# Shaping a nanobody against the G domain of Era

The target is the Era-type G domain of the GTPase Era from Bordetella avium.

Target sequence: RTGFVAIVGRPNVGKSTLTNALIGSKISIVSRKAQTTRHRIHGVLTREHEQFVFVDTPGFQTRHGGAMNRMMNRVVTQALADVDVVVHVVEAGKWSEGDAKLLPLLPKAERTILAISKIDALKSRDELFPFVAKIMAQHAYGAVVPVSATKNHQLDQLLEEIAQRLPE

Starting nanobody, numbered sequentially along the chain: EVQLLESGGGEVQPGGSLRLSCAASGFTVSSYMMSWYRQAPGKQREWVSTILTSGRTFYAESVKGRFTISRDNAKNTLYLQMSSLRAEDTAVYYCAAFEIRRGLSRLIPYWGQGTLVTVKP

The predicted pose of the binder on its target:
Amino acid sequence: RTGFVAIVGRPNVGKSTLTNALIGSKISIVSRKAQTTRHRIHGVLTREHEQFVFVDTPGFQTRHGGAMNRMMNRVVTQALADVDVVVHVVEAGKWSEGDAKLLPLLPKAERTILAISKIDALKSRDELFPFVAKIMAQHAYGAVVPVSATKNHQLDQLLEEIAQRLPE
Amino acid sequence: EVQLLESGGGEVQPGGSLRLSCAASGFTVSSYMMSWYRQAPGKQREWVSTILTSGRTFYAESVKGRFTISRDNAKNTLYLQMSSLRAEDTAVYYCAAFEIRRGLSRLIPYWGQGTLVTVKP
């Protein structure tokens, strides 16, 4: 399976750290599908049965204090419609307007995963549940995966959820 | 296959009480995180209450002290006991189940179809 994956989130949620941890290395070997994309490729992770092409989405990576104009929203929505899976990264215990502004731009639940970053900062893992429950009221996700990029916690589980949603 | 069926909704006077039920099949209610949500007409869905596999409970501030979430493992059923009902509690109430992998590995959501609660003025 080969597919395009966008990792999105407000500034400072640990998006870049997570992306780099998932990739492991920046592999230059690119599948035929990846060679035909017009997206800017951030990196590629190749496994025995899957190739994950992590792409940058225009405008998602150029936010200024949470401001996003109407033209930028349209470009981002269209770019996200063109990828196979979107991973929305939210910092554990820290939901803000910057996170909420991304919700209308996300694709359908079948193509969207919620990744909860920096879970080590929580005093009790039980507090993760009401945090997630509140988010699930506002948007439907196909899966929610708590992760820690710095401790390599559940990165394989996140990749498995992504892989299940890639085209054959 | 996971299924959730809510019941127990209806009309009630302000200050009244209702108990909502959510019959579960395809899993054991004690093995999933279970939640209630509600959606008033024209408003965004909001979280009401959660019970964890451990039995620990959480409530939205707007319902704390008035609503009680519980489960009956023998009947494989989730409950929401609502008391001191107010007009603003009028909504369709939804049961939700979240499959939890060991160690909070991931949450996979399943939703019921809802039951209407109307608190008459």
């Amino acid at each position: 399976r080969t597919g395009f994956v966008a990792i999105v989130g407000r500034p400072n949620v640990g998006k870049s750290t997570l992306t780099n941890a998932l990739i492991g290395s920046k592999i230059s070997i690119v599948s035929r599908k990846a060679q035909t994309t017009r997206h800017r490729i951030h990196g590629v992770l190749t496994r025995e049965h899957e190739q994950f092409v992590f792409v940058d989405t225009p405008g998602f990576q150029t936010r200024h204090g949470g401001a996003m104009n109407r033209m930028m929203n349209r470009v981002v929505t269209q770019a996200l419609a063109d990828v196979d899976v979107v991973v929305h990264v939210v910092e554990a215990g820290k939901w803000s307007e910057g996170d909420a502004k991304l919700l209308p731009l996300l694709p359908k639940a079948e193509r969207t995963i919620l990744a909860i970053s920096k879970i080590d900062a929580l005093k009790s893992r039980d507090e993760l549940f009401p945090f997630v429950a509140k988010i699930m009221a506002q948007h439907a996700y196909g899966a929610v995966v708590p992760v820690s990029a710095t401790k390599n916690h559940q990165l394989d589980q996140l990749l498995e959820e992504i892989a299940q949603r890639l085209p054959e | 296959e996971v299924q959730l069926l809510e019941s127990g909704g209806g009309e009630v006077q302000p200050g009244g009480s209702l108990r909502l039920s959510c019959a579960a099949s395809g899993f054991t209610v004690s093995s999933y995180m279970m939640s209630w949500y509600r959606q008033a007409p024209g408003k965004q869905r909001e979280w009401v209450s959660t019970i964890l596999t451990s039995g620990r409970t959480f409530y939205a501030e707007s319902v704390k002290g008035r609503f009680t979430i519980s489960r009956d493992n023998a009947k494989n059923t989730l409950y929401l006991q609502m008391s001191s009902l107010r007009a603003e509690d009028t909504a369709v109430y939804y049961c939700a189940a979240f499959e939890i992998r060991r160690g909070l590995s991931r949450l996979i959501p399943y939703w019921g179809q809802g039951t209407l609660v109307t608190v008459k003025p």

All structures here, and all verdicts on whether binding rises, falls or holds, are computed rather than measured.

## S105Q and L107E

In the binder's CDR3 loop, Ser105 hydrogen-bonds to target Gln154, while Leu107 touches target Phe129 and Val132 and pairs backbones with Val144. Do S105Q and L107E reduce affinity?

No, predicted affinity seems steady, and the starting design stays. Gln105 hydrogen-bonds to target Glu161, whose negative charge also lies near Glu107. The binder shifts and its Arg106 takes over the backbone pairing, which may offset that repulsion.

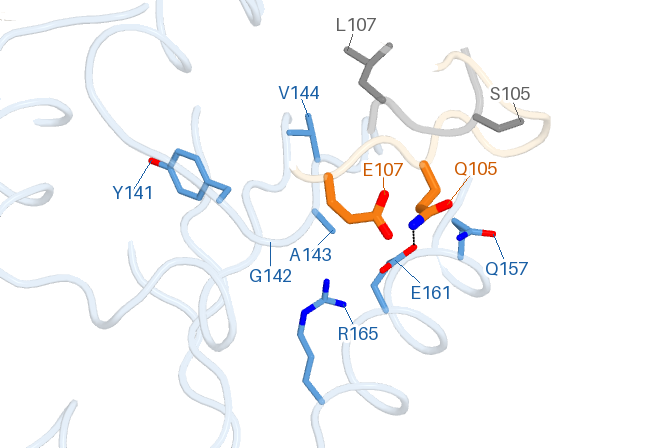
S105Q and L107E near target Ala143 and Glu161, with the old binder overlaid on the new pose, old side chains gray, new ones orange and target residues blue. Dashes in these pictures mark polar contacts in a single prediction; the description keeps to bonds found in a majority of the models.

## F58Y

Binder Phe58, in CDR2, rests against target Asp126 and Pro130. True or false: F58Y would outperform the starting design?

False, the two are predicted to tie, so the mutation is set aside. Tyr58 keeps the Pro130 contact, probably because the ring is preserved, though binder Arg56 loses its salt bridge to Asp126.

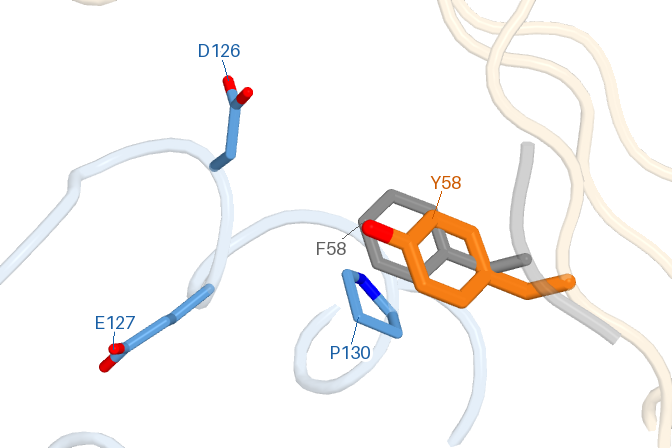
F58Y beside target Asp126 and Pro130.

## F98I

Binder Phe98, in CDR3, leans on target Met136. In which direction does F98I push binding?

Nowhere; modelled binding stays put, and Phe98 remains. Isoleucine still reaches Met136, suggesting that this hydrophobic contact does not require a ring.

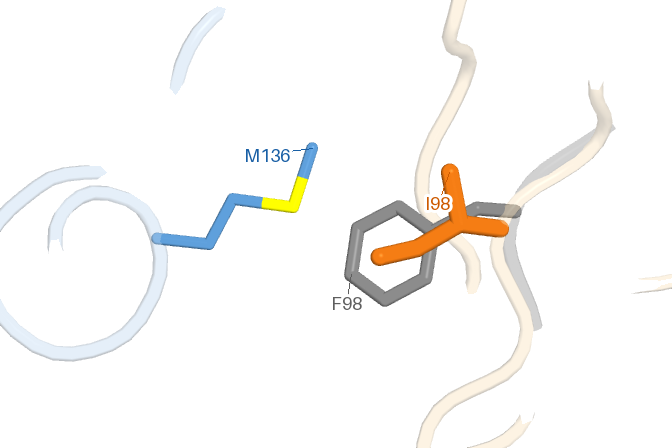
F98I beside target Met136.

## L52I

Binder Leu52, in CDR2, touches target Asp126 and Phe129. Does L52I reduce affinity?

No, predicted affinity increases, making this the best design so far. Ile52 keeps only the Phe129 contact, and CDR3 loses some packing. Branching nearer the backbone may suit the position, but the contacts do not explain the gain.

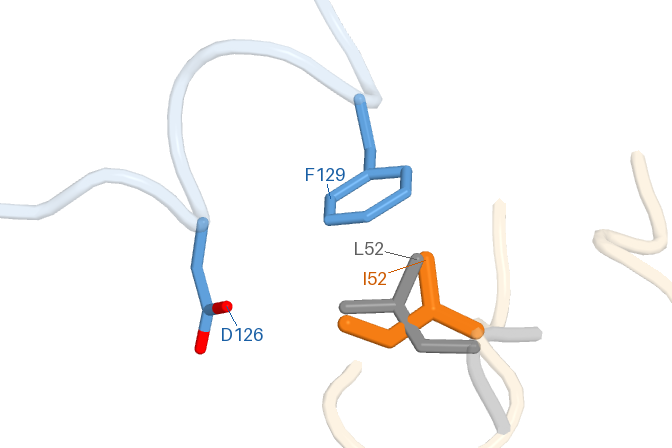
L52I with target Asp126 and Phe129.

## I100F and R102H

In the binder's CDR3, Ile100 now has no stable partner, and Arg102 only grazes target Gln154. True or false: I100F with R102H would beat the best design so far?

False, the prediction is a tie, and neither is kept. Phe100 reaches target Phe129, while His102 makes no lasting contact. An added aromatic contact apparently guarantees nothing.

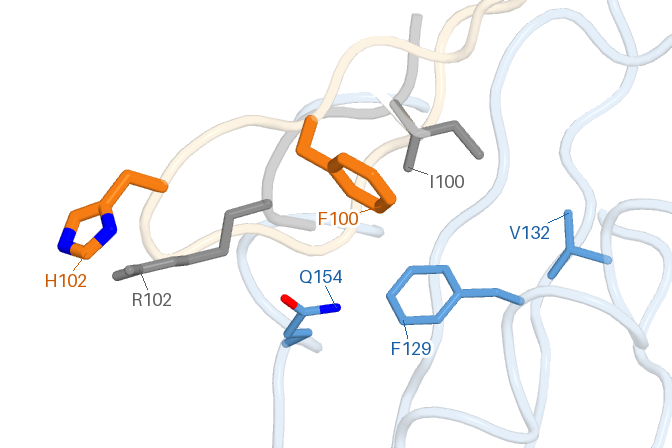
I100F and R102H with target Phe129, Val132 and Gln154.

## F58Y and L107F

Binder Phe58 still meets target Asp126 and Pro130, while Leu107 now packs only against target Val144. Which way do F58Y and L107F push binding?

Upward, by the prediction, and both are carried forward. Phe107 settles among target Leu128, Phe129, Val132, Val144 and Pro146 and pairs backbones with Val144. Tyr58 hydrogen-bonds to the Asp126 backbone. Since F58Y alone tied earlier, the larger ring filling this hydrophobic patch is the likelier cause, though L107F is not tested alone.

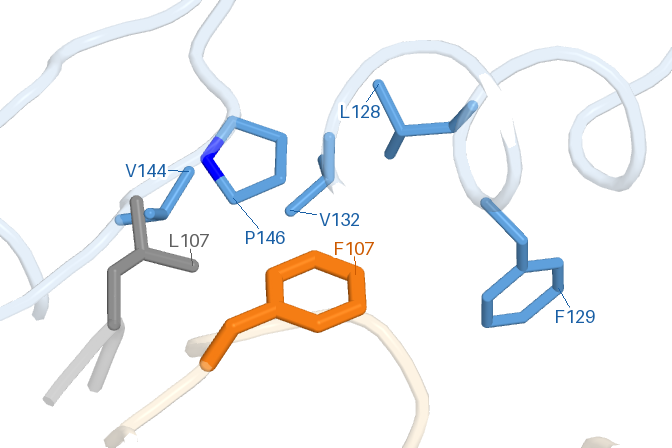
L107F among target Leu128, Phe129, Val132, Val144 and Pro146, with the old binder overlaid on the new pose.

## R101K and R106G

In CDR3, binder Arg101 brushes target Glu161 and Gln164. Binder Arg106 contacts target Val145 and Gln157 and forms salt bridges with Glu160 and Glu161. Do R101K and R106G reduce affinity?

No, computed affinity rises, and both join the best design so far. Lys101 lies against Gln157, while Gly106 hardly touches the target. Those salt bridges seem dispensable. Glycine may let the loop settle more comfortably, but the two mutations' effects cannot be separated.

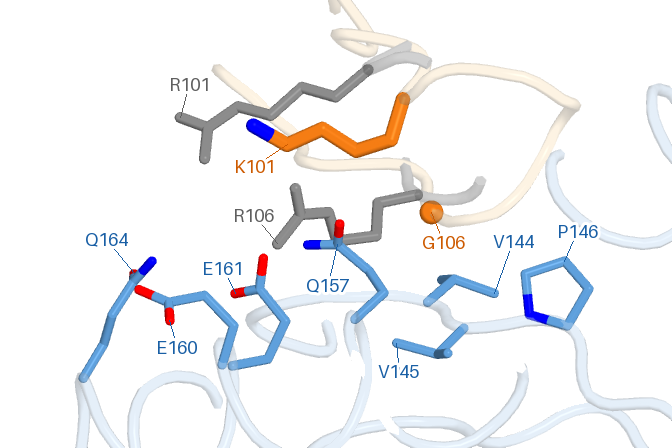
R101K and R106G near target Gln157, Glu160 and Glu161.

## I52F and S105H

Binder Ile52 sits against target Phe129, and Ser105 skims target Val145, Pro146 and Gln157. True or false: I52F with S105H would bind better?

False, the variant is predicted to underperform badly and is dropped. No reliable bound arrangement emerges, so there are no contacts to interpret. Crowding by either ring is only a guess.

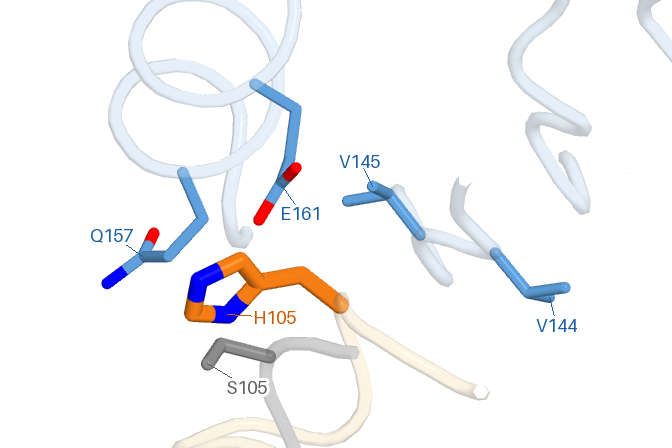
S105H near target Val145 and Gln157, with the old binder overlaid on the new pose.

## R56K

Binder Arg56, in CDR2, forms a salt bridge with target Asp126. In which direction does R56K push binding?

Nowhere much, in the model, so arginine stays. Lysine makes the same bridge, suggesting that either positive side chain serves.

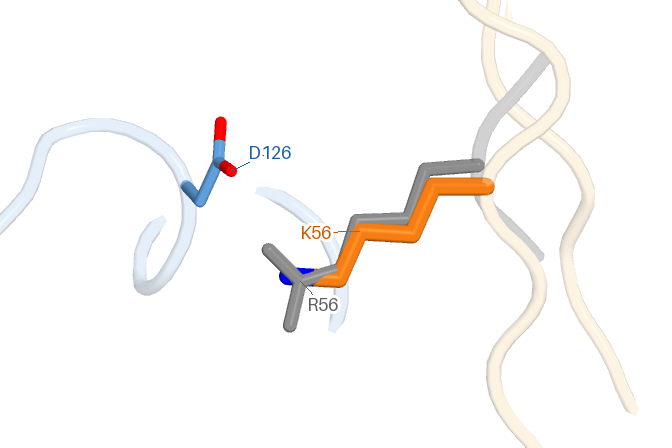
R56K beside target Asp126.

## S35V and G106T

Binder Ser35, in CDR1, scarcely reaches target Ala133, and Gly106 lightly brushes target Val144 through Pro146 and Gln157. Do S35V and G106T reduce affinity?

No, predicted affinity holds, and neither is adopted. Val35 now meets Ala133, and Thr106 meets target Glu161. Glycine therefore may not be essential at 106, unless valine is masking a cost.

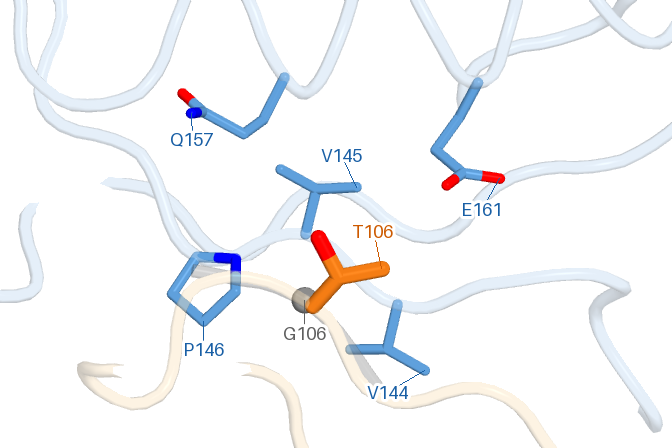
G106T near target Val145, Gln157 and Glu161.

## S105M

Binder Ser105 makes only glancing contact with target Val145, Pro146 and Gln157. True or false: S105M would outperform the best design so far?

False, it is expected to bind less well, so serine stays. Met105 lies against target Gln154 and hydrogen-bonds to it through its own backbone. However, binder Leu104 leaves target Leu128, and Tyr58 loses its hydrogen bond. The longer side chain may unsettle more useful contacts.

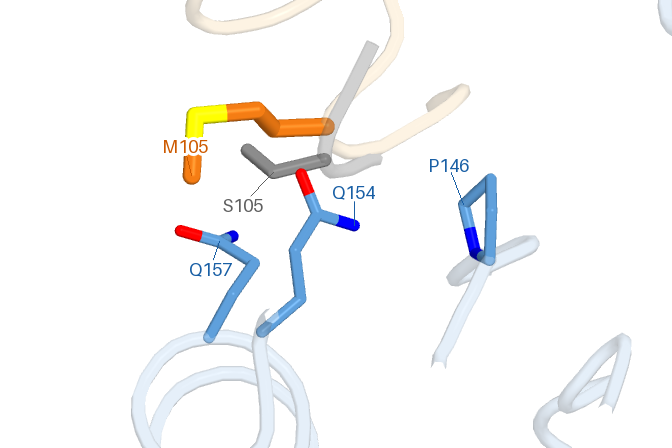
S105M with target Pro146, Gln154 and Gln157.

## Y58F and P109I

Binder Tyr58 bonds to the backbone of target Asp126 and touches Pro130. Binder Pro109, in CDR3, covers target Met136 and Gly142. Where do Y58F and P109I push binding?

Downward, says the prediction, and both are discarded. Phe58 still packs but lacks the bonding hydroxyl, and Ile109 hardly reaches Met136. Given the earlier tie at 58, losing proline's compact, rigid ring is the stronger suspect.

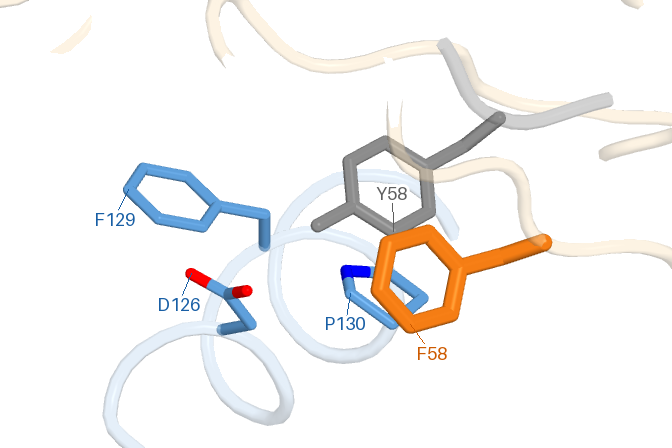
Y58F with target Asp126, Phe129 and Pro130.

## Y58F and F107L

Binder Tyr58 holds the target's Asp126 backbone, and Phe107 fills the hydrophobic patch beside target Val144. Does reverting both, with Y58F and F107L, reduce affinity?

Yes, predicted affinity decreases, so neither reversion is kept. Leu107 retains only target Val132, and both positions lose their hydrogen bonds. Leucine appears too small to span the patch.

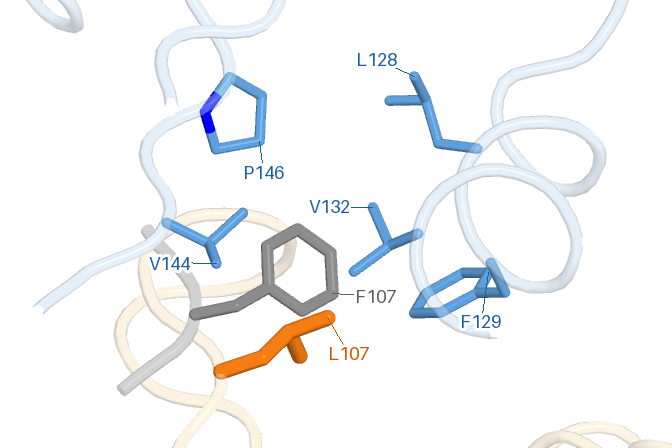
F107L among target Leu128, Phe129, Val132, Val144 and Pro146.

## M33Y and S105L

Binder Met33, in CDR1, contacts target Phe129 and Ala133, while Ser105 sits loosely by target Pro146. True or false: M33Y with S105L would improve binding?

False, modelled binding is far weaker, and the pair is rejected. Tyr33 keeps only Phe129, and Leu105 meets target Gln154. Binder Ile52 loses Phe129, and Leu104 loses target Arg125. Added bulk at either site may displace its neighbours.

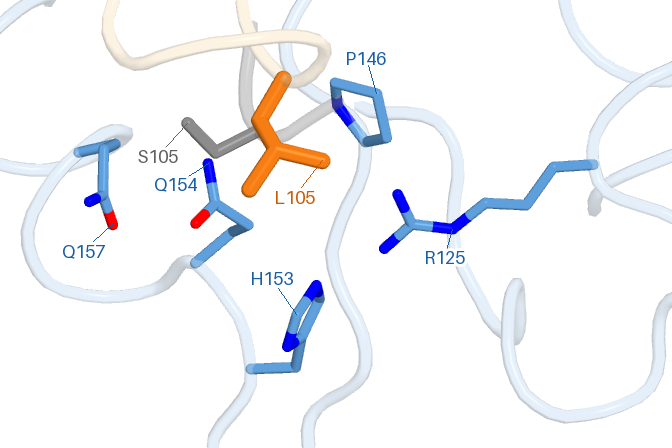
S105L near target Arg125, Pro146 and Gln154.

## F107L and P109V

Binder Phe107 occupies the target's hydrophobic patch, and Pro109 rests on target Met136 and Gly142. In which direction do F107L and P109V push binding?

Downward, as computed, leaving the best design so far unchanged. Leu107 touches only target Val144, without the backbone pairing, and Val109 keeps only Met136. Thinner packing at either position could account for the decline.

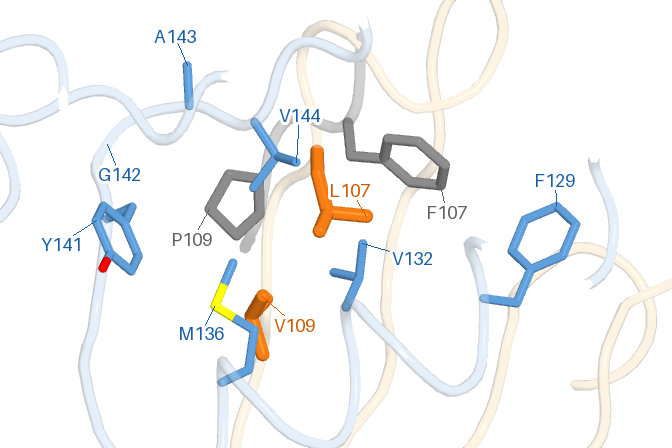
F107L and P109V with target Met136, Gly142 and Val144.

## L104V and I108N

In the binder's CDR3, Leu104 contacts target Arg125, Leu128 and Phe129, and Ile108 contacts target Ala143 and Glu161. Do L104V and I108N reduce affinity?

Yes, predicted affinity falls sharply, and both are dropped. The binder shifts, neither new side chain makes firm contact, and its Phe107 loses Phe129. Shortening one hydrophobic side chain while making the other polar probably unseats the loop.

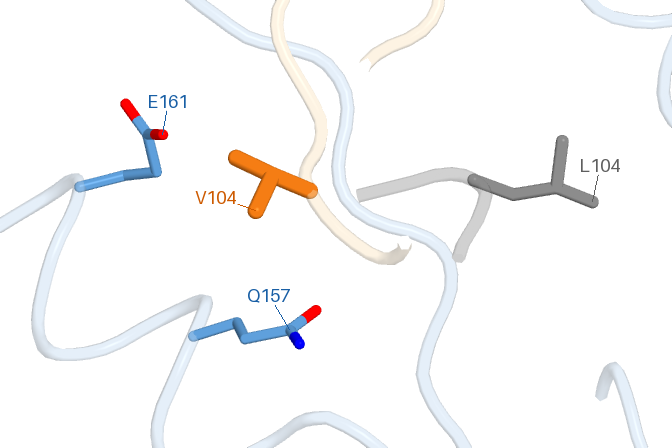
L104V near target Gln157 and Glu161, with the old binder overlaid on the new pose.

## G106R and F107L

Binder Gly106 skims the target strand around Val145, while Phe107 grips the adjoining patch. True or false: G106R with F107L would outperform the best design so far?

False, it is predicted to bind far worse and is not kept. In a shifted pose, Arg106 takes over the backbone pairing with target Val144 and bonds to Gln164, but approaches the target's positive Arg165. Leu107 holds only target Val132 and Val144. Charge repulsion may compound the loss of the ring.

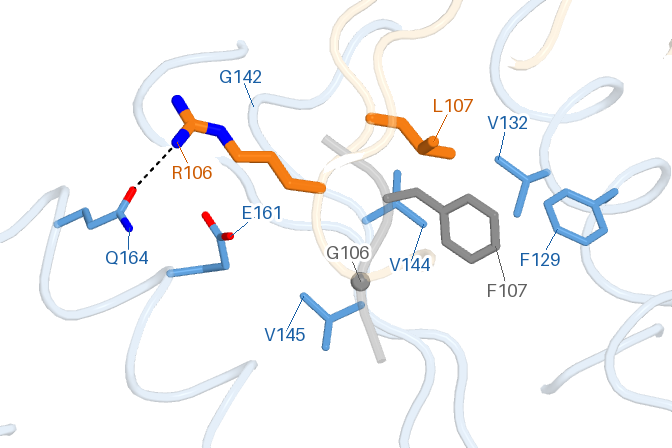
G106R and F107L with target Val132, Val144, Glu161 and Gln164.

## What this target wants

The best design overall carries L52I, F58Y, R101K, R106G and L107F. It is predicted to bind far better than the start, with a confidently modelled interface.

Final sequence: EVQLLESGGGEVQPGGSLRLSCAASGFTVSSYMMSWYRQAPGKQREWVSTIITSGRTYYAESVKGRFTISRDNAKNTLYLQMSSLRAEDTAVYYCAAFEIKRGLSGFIPYWGQGTLVTVKP

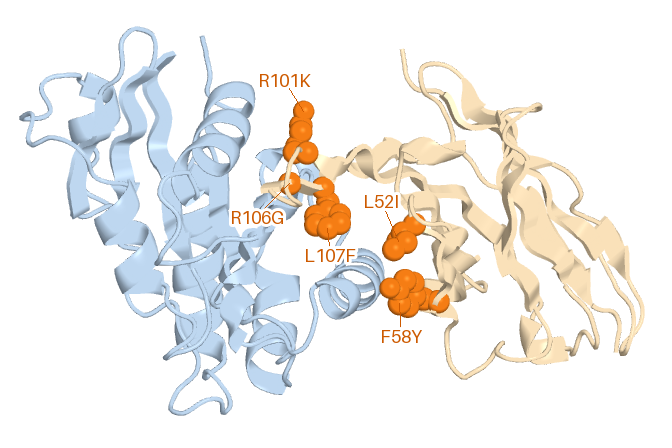
The final complex, target pale blue and binder pale orange, with side chains that differ from the start as orange spheres.

The predictions favor a hydrophobic CDR3 laid across the target's helix and neighbouring strand. At binder position 107 they prefer phenylalanine, which covers the patch around target Phe129 and Val132 and pairs backbones with Val144. Binder Leu104, Ile108 and Pro109 extend that packing, although the evidence for all these positions comes from paired mutations.

Along the target helix, the favored binder has isoleucine at 52, a positive charge at 56 facing target Asp126, an aromatic ring at 58 against target Pro130, and a hydrophobic side chain at 98 against target Met136. Binder Met33 and the unvaried framework residues Tyr37 and Trp47 complete the surface around target Ala133.

The predictions favor keeping serine at 105, where larger side chains never help. They disfavor variants that bring aromatic bulk to 33 or 52, return 107 to leucine (especially beside Arg106), replace Pro109, or shorten 104 while making 108 polar. Close hydrophobic fit appears to matter more here than extra salt bridges.